Point mutations in an antibody Fv against a bdelloid C2 domain-containing protein

The target was a C2 domain-containing protein from Bdelloidea.

Target sequence: MSKEHGTLKVTIVEGRHLKDEDIVGKNDAYVEVYLDKDYKQRTKTIRNSNNPKWDEKFTFNLKRDHDDLHLHVYDDDTVGKDSIGSAKIDLRKHDFTKGAYDEWVKLPALLGLRSKGEIHVIIDHHT

Starting Fv, with heavy (HC) and light (LC) chains each numbered sequentially: VH: QVQLVQSGAEVKKPGASVKVSCKGSGYTFINNYIHWVRQAPGQRLEWIGEIYFTNGETKYNQKFKGRVTLTVDISASTAYMELSSLRSEDTAVYYCAREDLEKNDMIWGQGTLVTVSS VL: DVVMTQSPLSLPVTPGEPASISCRSSQSLKNSLNYSYLNWYLQKPGQSPQLLIYGDWVRASGVPDRFSGSGSGTDFTLKISRVEAEDVGVYYCMQGYQPPYTFGQGTKVEIK

Folding the sequences together gives this model.
Amino acid sequence: MSKEHGTLKVTIVEGRHLKDEDIVGKNDAYVEVYLDKDYKQRTKTIRNSNNPKWDEKFTFNLKRDHDDLHLHVYDDDTVGKDSIGSAKIDLRKHDFTKGAYDEWVKLPALLGLRSKGEIHVIIDHHT
Amino acid sequence: QVQLVQSGAEVKKPGASVKVSCKGSGYTFINNYIHWVRQAPGQRLEWIGEIYFTNGETKYNQKFKGRVTLTVDISASTAYMELSSLRSEDTAVYYCAREDLEKNDMIWGQGTLVTVSS
Amino acid sequence: DVVMTQSPLSLPVTPGEPASISCRSSQSLKNSLNYSYLNWYLQKPGQSPQLLIYGDWVRASGVPDRFSGSGSGTDFTLKISRVEAEDVGVYYCMQGYQPPYTFGQGTKVEIK
């Protein structure tokens, strides 16, 4: 029986290739991150880049029903926000006693030949 | 609201060609792929090919090698599929579908029945 | 070509009950980052197909959370936790891993 309490420390380091090079324009990108929809945090917006560097740290209180970390990447343009992509990281599949999760997380696409970019995420758990 | 409206049903003889149109409204097609998919009676959906609307680059299912041509008219927001050397087994409903690279969605046209009979 | 095999091909349901549809691919649909390119569509009676799930588990925009997907790279499942009358139609799995993109046979879901 796995019951996890404590804090989850998440670093949203950077993005890369957030738009296919054949697609016109640059993103004004930010990342929304949460364990559940009632408490969402976000990075600042990095303007005019498809390879933004945020290096922002967030702390969450980890509850027993929190299995996933959710990421939503948005383009924060002048008329609102448009989704670039999203990802879900299964916290149960990483053994935090052996170190932080430290990965480039690929943003899913409909087809495998498309590029939606990646987010560099570091996650650590403190009890 | 994005809608795709396809041209009307066609009846063709073996050996003829057919050209089906797919017109978009509500949005521009920049950064979109247009896919073509057909379904013959009692058969699976079958992918024919794709075209990138912005630059006209194509990829085809090898099954249709040399018989299918996909094109776009950017100013008319319209994609076309032409299938030549028609056979009776080409009788099917032909769909266009828009893949939006930014939104990860797929919007389909209403379908076009093409009947090939002697 | 990647062969997609659905089961069952016909699935009579009672509203309010759960439903489950299986799809198997002839090869892995996973990329090197452990993402599976398996998509699910619903074609309601008299309508064109609509996207439900992509990336084996990601719900498309506007899709109710009673729909969920899961998979292992070659074996995939679409679940409806409580079927509603509007969920009737033919469900297709589709591999998006490599061209030519290929579909399953379809699973017809209908009220009893």

All structures and binding effects described here were predicted by computation, and none was measured experimentally.

The first mutant, HC Glu50Gln, left predicted binding essentially unchanged from the starting Fv, which served as the template. The glutamate, in CDR-H2, had formed a salt bridge with target Arg114, and glutamine made a hydrogen bond to the same residue. New contacts also appeared with target Lys19, Asp22 and Val24, perhaps offsetting the lost charge. The template was kept.

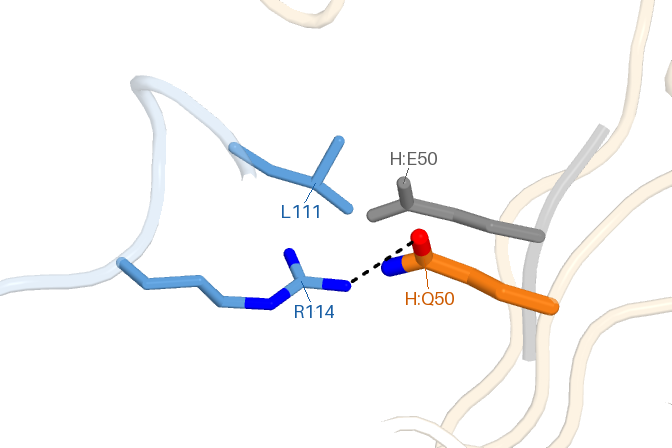
HC Glu50Gln beside target Leu111 and Arg114, with the old side chain in gray, the new one in orange and target residues in blue. Only one of the repeated predictions is pictured each time, with dashes for its possible hydrogen bonds; only those that persist from model to model count as bonds in the text.

HC Asn104Trp was predicted to destabilize the complex. In CDR-H3, the asparagine had hydrogen-bonded to the backbone of target Pro108 and rested against Leu110. The mutant could not be placed reliably, so its contacts were unknown, but a bulky indole would plausibly struggle to replace a small amide so near the target backbone.

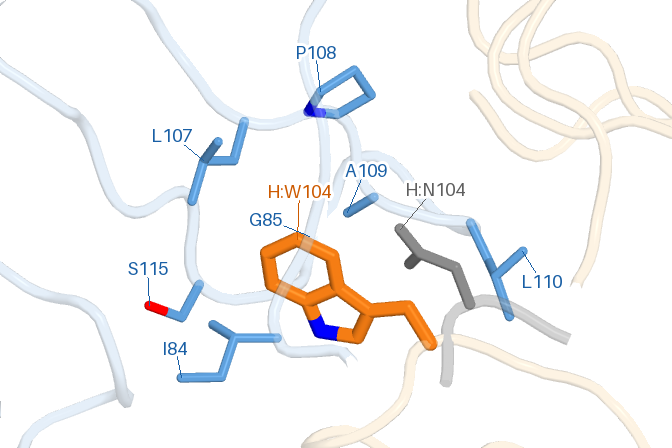
HC Asn104Trp with nearby target residues, including Pro108, Ala109 and Leu110.

With HC Glu99Ala, predicted binding was weaker. This CDR-H3 glutamate had lain against target Leu111 and Arg114 and formed a salt bridge with the arginine. Alanine has neither the reach nor the charge for that role, a likely explanation, although no dependable binding geometry emerged to confirm it.

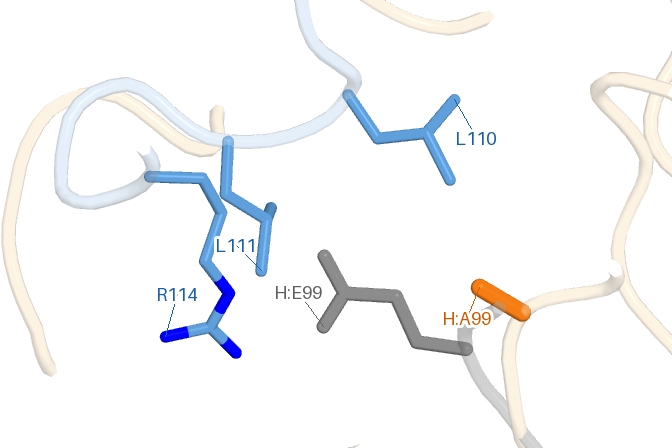
HC Glu99Ala laid onto the template's pose, with target Leu110, Leu111 and Arg114.

LC Asn31Glu was predicted to stabilize the complex. The CDR-L1 asparagine had made no lasting contact, whereas the longer, negatively charged glutamate reached target Lys106, lying along it and forming a salt bridge. Elsewhere, LC Tyr35 gained a hydrogen bond to the backbone of target Leu107, and HC Tyr52 and HC Glu102 met target Asp22 and Ile23, respectively. Any of these could have contributed. This mutant became the template.

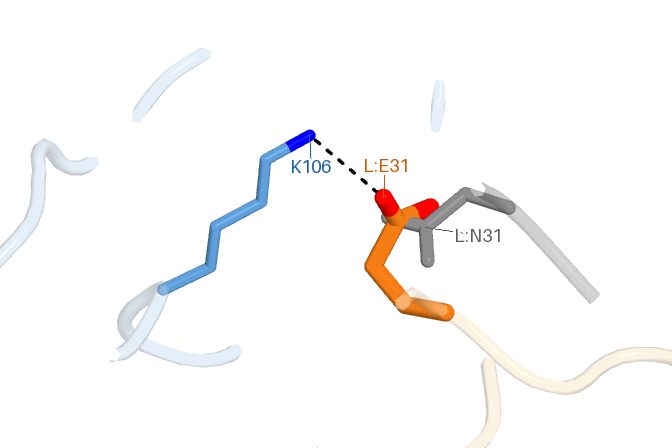
LC Asn31Glu and target Lys106.

The mutant HC Glu50Asp + HC Thr54Lys + LC Tyr97Asp was expected to be a stronger binder. The shorter acid at HC 50 preserved the salt bridge with target Arg114. In the same loop, HC Lys54 hydrogen-bonded to the backbone of target Asp22, where threonine had found no regular partner, although HC Tyr52 lost its contact with that residue. LC 97, in CDR-L3, only grazed the target before and after. The new hydrogen bond may have helped, but no single mutation could be credited. All three entered the template.

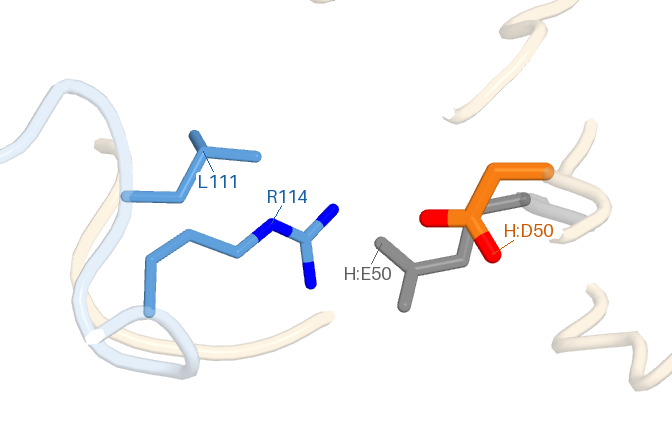
HC Glu50Asp with target Leu111 and Arg114.

HC Tyr33Asp + HC His35Leu + LC Tyr101Ile gave weaker predicted binding. In CDR-H1, HC Asp33 kept the tyrosine's contact with target Arg114 and added salt bridges to Arg114 and Lys116, while HC Leu35 pressed against target Leu111, which histidine had only brushed. LC 101 exchanged target Leu111 for Leu113. However, the Fv shifted on the target and, despite other new contacts, lost the salt bridge from HC Glu99 to target Arg114 and the hydrogen bond from HC Lys54. The local gains apparently did not repay the rearrangement, and the mutations were dropped.

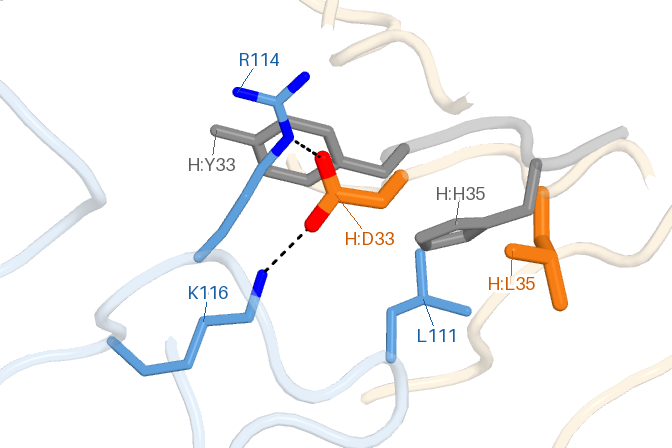
HC Tyr33Asp + HC His35Leu with target Leu111, Arg114 and Lys116, the template laid onto the mutant's pose.

LC Pro99Ala was predicted to destabilize the complex. The CDR-L3 proline had sat against target Leu113, and alanine made no persistent contact. Loss of this nonpolar packing was the simplest explanation, though proline may also have stiffened the loop.

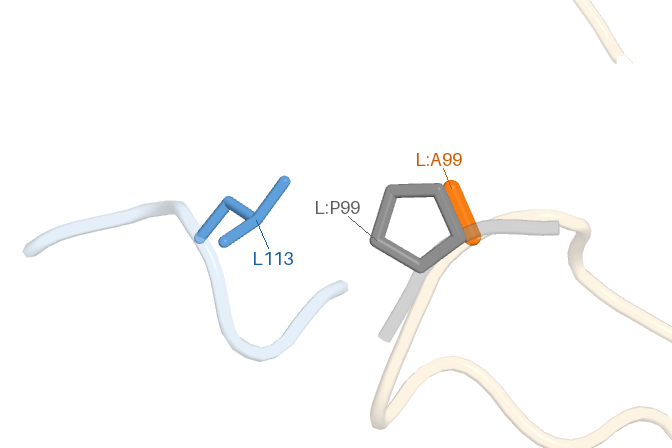
LC Pro99Ala and target Leu113.

The LC Gly96Trp mutant was expected to be a weaker binder. This CDR-L3 glycine had shared a backbone-to-backbone hydrogen bond with target Gly112. Tryptophan instead contacted target Ala109, Leu110, Leu111 and Arg114, with a backbone hydrogen bond to the arginine. Meanwhile, target Arg114 lost its packing with HC Tyr33 and its salt bridge with HC Asp50. The large ring seemed to make its contacts at the expense of more valuable ones.

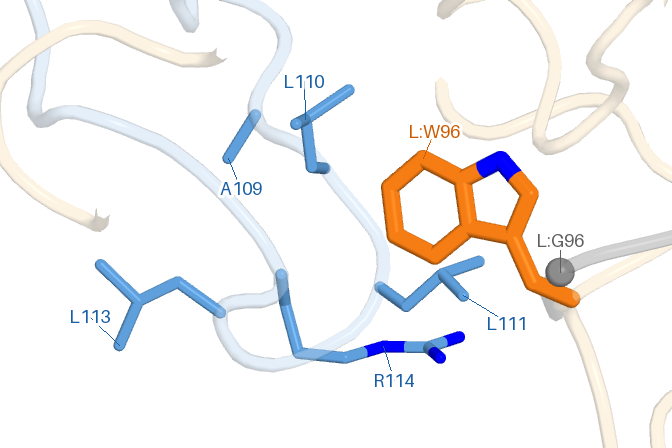
LC Gly96Trp among target Ala109, Leu110, Leu111, Leu113 and Arg114.

For LC Tyr54Ser, predicted binding was much weaker. This framework tyrosine had covered target Pro108, Ala109 and Leu110, whereas serine scarcely reached Leu110. Nearby, LC Trp57 also lost contact with target Ser86 and Ala87. A broad aromatic face suits such a nonpolar stretch, and removing it probably left that surface poorly covered. The tyrosine was retained.

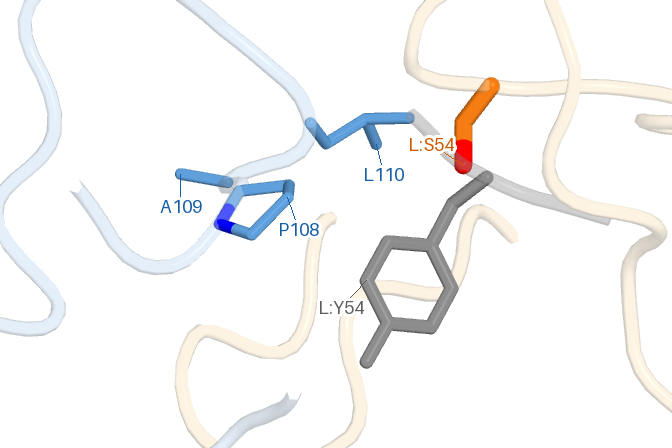
LC Tyr54Ser with target Pro108, Ala109 and Leu110.

LC Glu31His was predicted neither to stabilize nor to destabilize the complex appreciably. Histidine gave up the packing and salt bridge with target Lys106 and found no consistent replacement. The earlier advantage of glutamate over asparagine therefore could not be assigned simply to that salt bridge, and the contacts did not explain why histidine did as well. Glutamate stayed in the template.

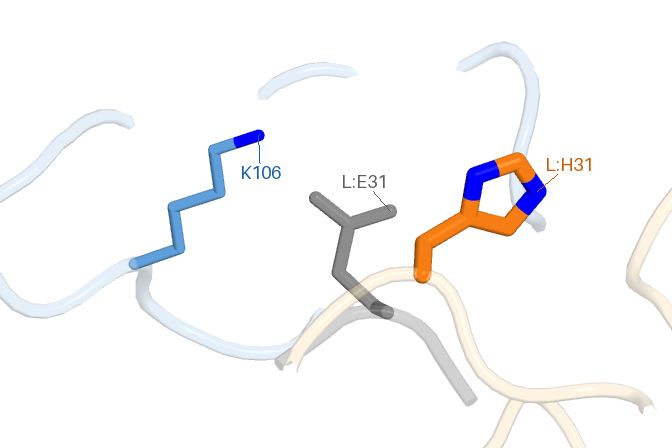
LC Glu31His and target Lys106.

LC Asp97Asn made little difference to predicted binding. Aspartate had skimmed target Gly112 and Leu113, and asparagine skimmed only Gly112. A negative charge thus appeared unnecessary at this peripheral position, and the template was unchanged.

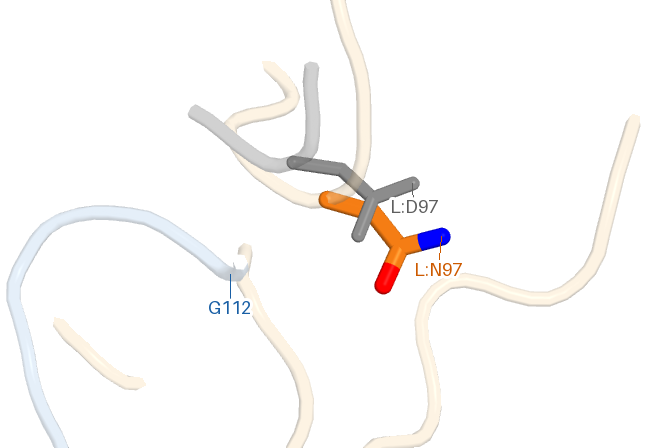
LC Asp97Asn and target Gly112.

LC Tyr37Asn was predicted to stabilize the complex greatly. The CDR-L1 tyrosine had packed against target Ala109, Leu111 and Gly112, all of which asparagine touched only lightly. In the other chain, however, HC Asn104 gained packing with target Ala109 and a hydrogen bond to the backbone of Leu110. One interpretation was that the ring had kept the target loop from settling against CDR-H3, so that a smaller residue improved the overall fit. This mutant became the template.

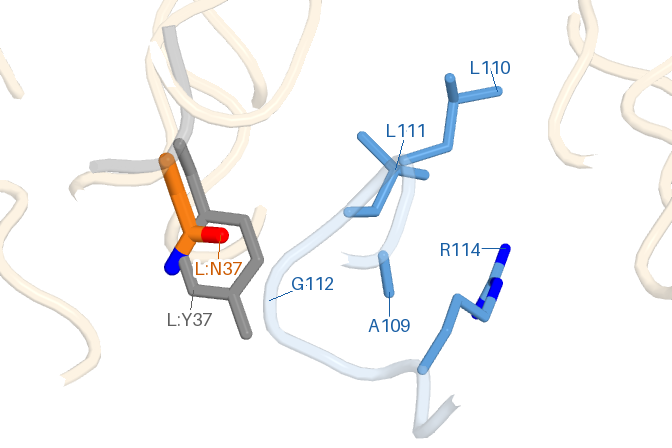
LC Tyr37Asn with target Ala109, Leu110, Leu111, Gly112 and Arg114.

The LC Gly96Ser mutant was expected to bind about as well as the template. Serine preserved the backbone hydrogen bond with target Gly112 and added contact with Leu111. Taken with the tryptophan result, this suggested that the position had room for a small side chain that left the backbone pairing intact. Glycine was kept.

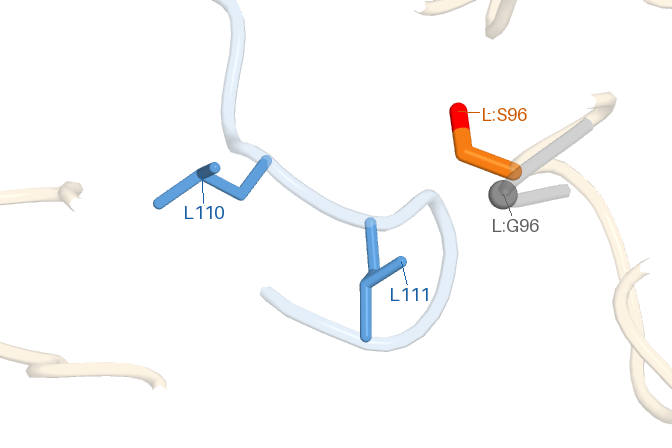
LC Gly96Ser with target Leu110 and Leu111.

With HC His35Phe + LC Asn34Glu + LC Asp97His, predicted binding was far weaker. HC Phe35 packed against target Leu111 and Leu113, while LC Glu34, in CDR-L1, lay against target Ile89 and Val105 and hydrogen-bonded to target Tyr101. Both replaced residues that had made only glancing contacts, and LC His97 lost even the light touch of its predecessor. Target Arg114 again parted from HC Tyr33 and HC Asp50, as it had with LC Gly96Trp. That disruption may have outweighed the gains, but the responsible mutation could not be identified, and none was kept.

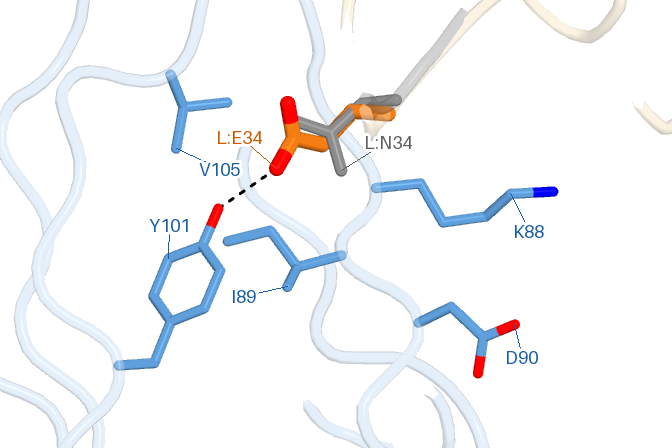
LC Asn34Glu with target Lys88, Ile89, Asp90, Tyr101 and Val105.

HC Asp105Tyr left predicted binding about the same. At this CDR-H3 position, both side chains made only marginal contact with target Leu110. HC Asn104 lost its packing with target Ala109, and LC Leu51 its packing with target Leu110, without evident net cost. The mutation was not adopted.

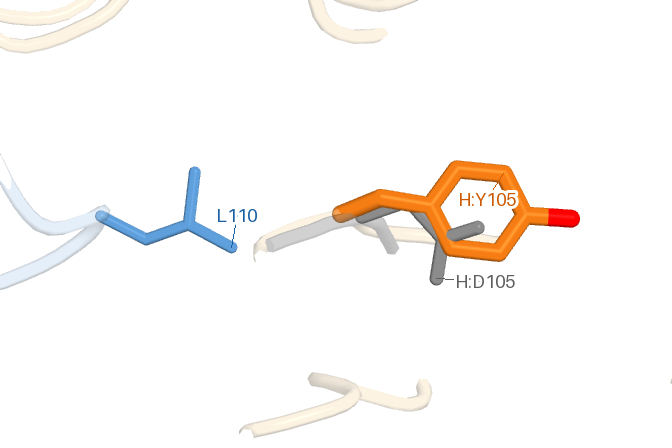
HC Asp105Tyr and target Leu110.

The best design overall carried HC Glu50Asp + HC Thr54Lys + LC Asn31Glu + LC Tyr37Asn + LC Tyr97Asp. It was expected to be a much stronger binder than the starting Fv, and its interface was modelled with confidence.

Final sequence: VH: QVQLVQSGAEVKKPGASVKVSCKGSGYTFINNYIHWVRQAPGQRLEWIGDIYFKNGETKYNQKFKGRVTLTVDISASTAYMELSSLRSEDTAVYYCAREDLEKNDMIWGQGTLVTVSS VL: DVVMTQSPLSLPVTPGEPASISCRSSQSLKESLNYSNLNWYLQKPGQSPQLLIYGDWVRASGVPDRFSGSGSGTDFTLKISRVEAEDVGVYYCMQGDQPPYTFGQGTKVEIK

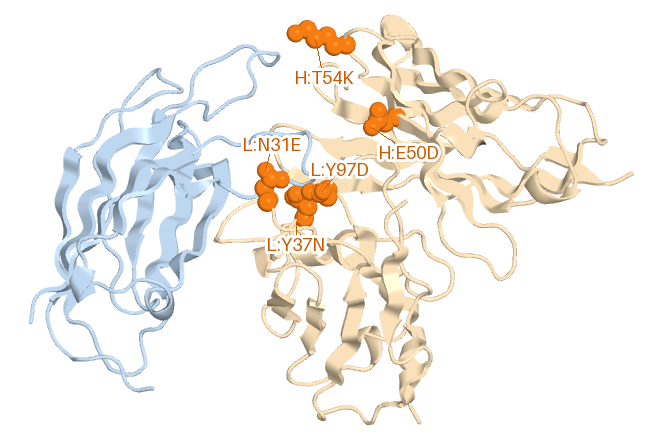
The whole final complex, with the target in pale blue, the Fv in pale orange and side chains that differ from the start as orange spheres.

Overall, the predictions favored a binder fitted around the target loop from Pro108 to Lys116. Its nonpolar part called for an aromatic side chain at LC 54, over target Pro108 to Leu110, and proline at LC 99, against target Leu113. Its backbone was best served by hydrogen bonds from compact residues, namely asparagine at HC 104 and glycine or serine at LC 96, and asparagine was much preferred to tyrosine nearby at LC 37. Target Arg114 was held by glutamate at HC 99, tyrosine at HC 33 and an acid or glutamine at HC 50. At the rim, LC Glu31 and HC Lys54 accompanied predicted gains, although LC 31 also accepted histidine, and LC 97 and HC 105 each tolerated a substitution.

The predictions disfavored trimming LC Tyr54, LC Pro99 or HC Glu99 to small residues, placing tryptophan at HC 104 or LC 96, and combining mutations that made new contacts while separating target Arg114 from its established partners.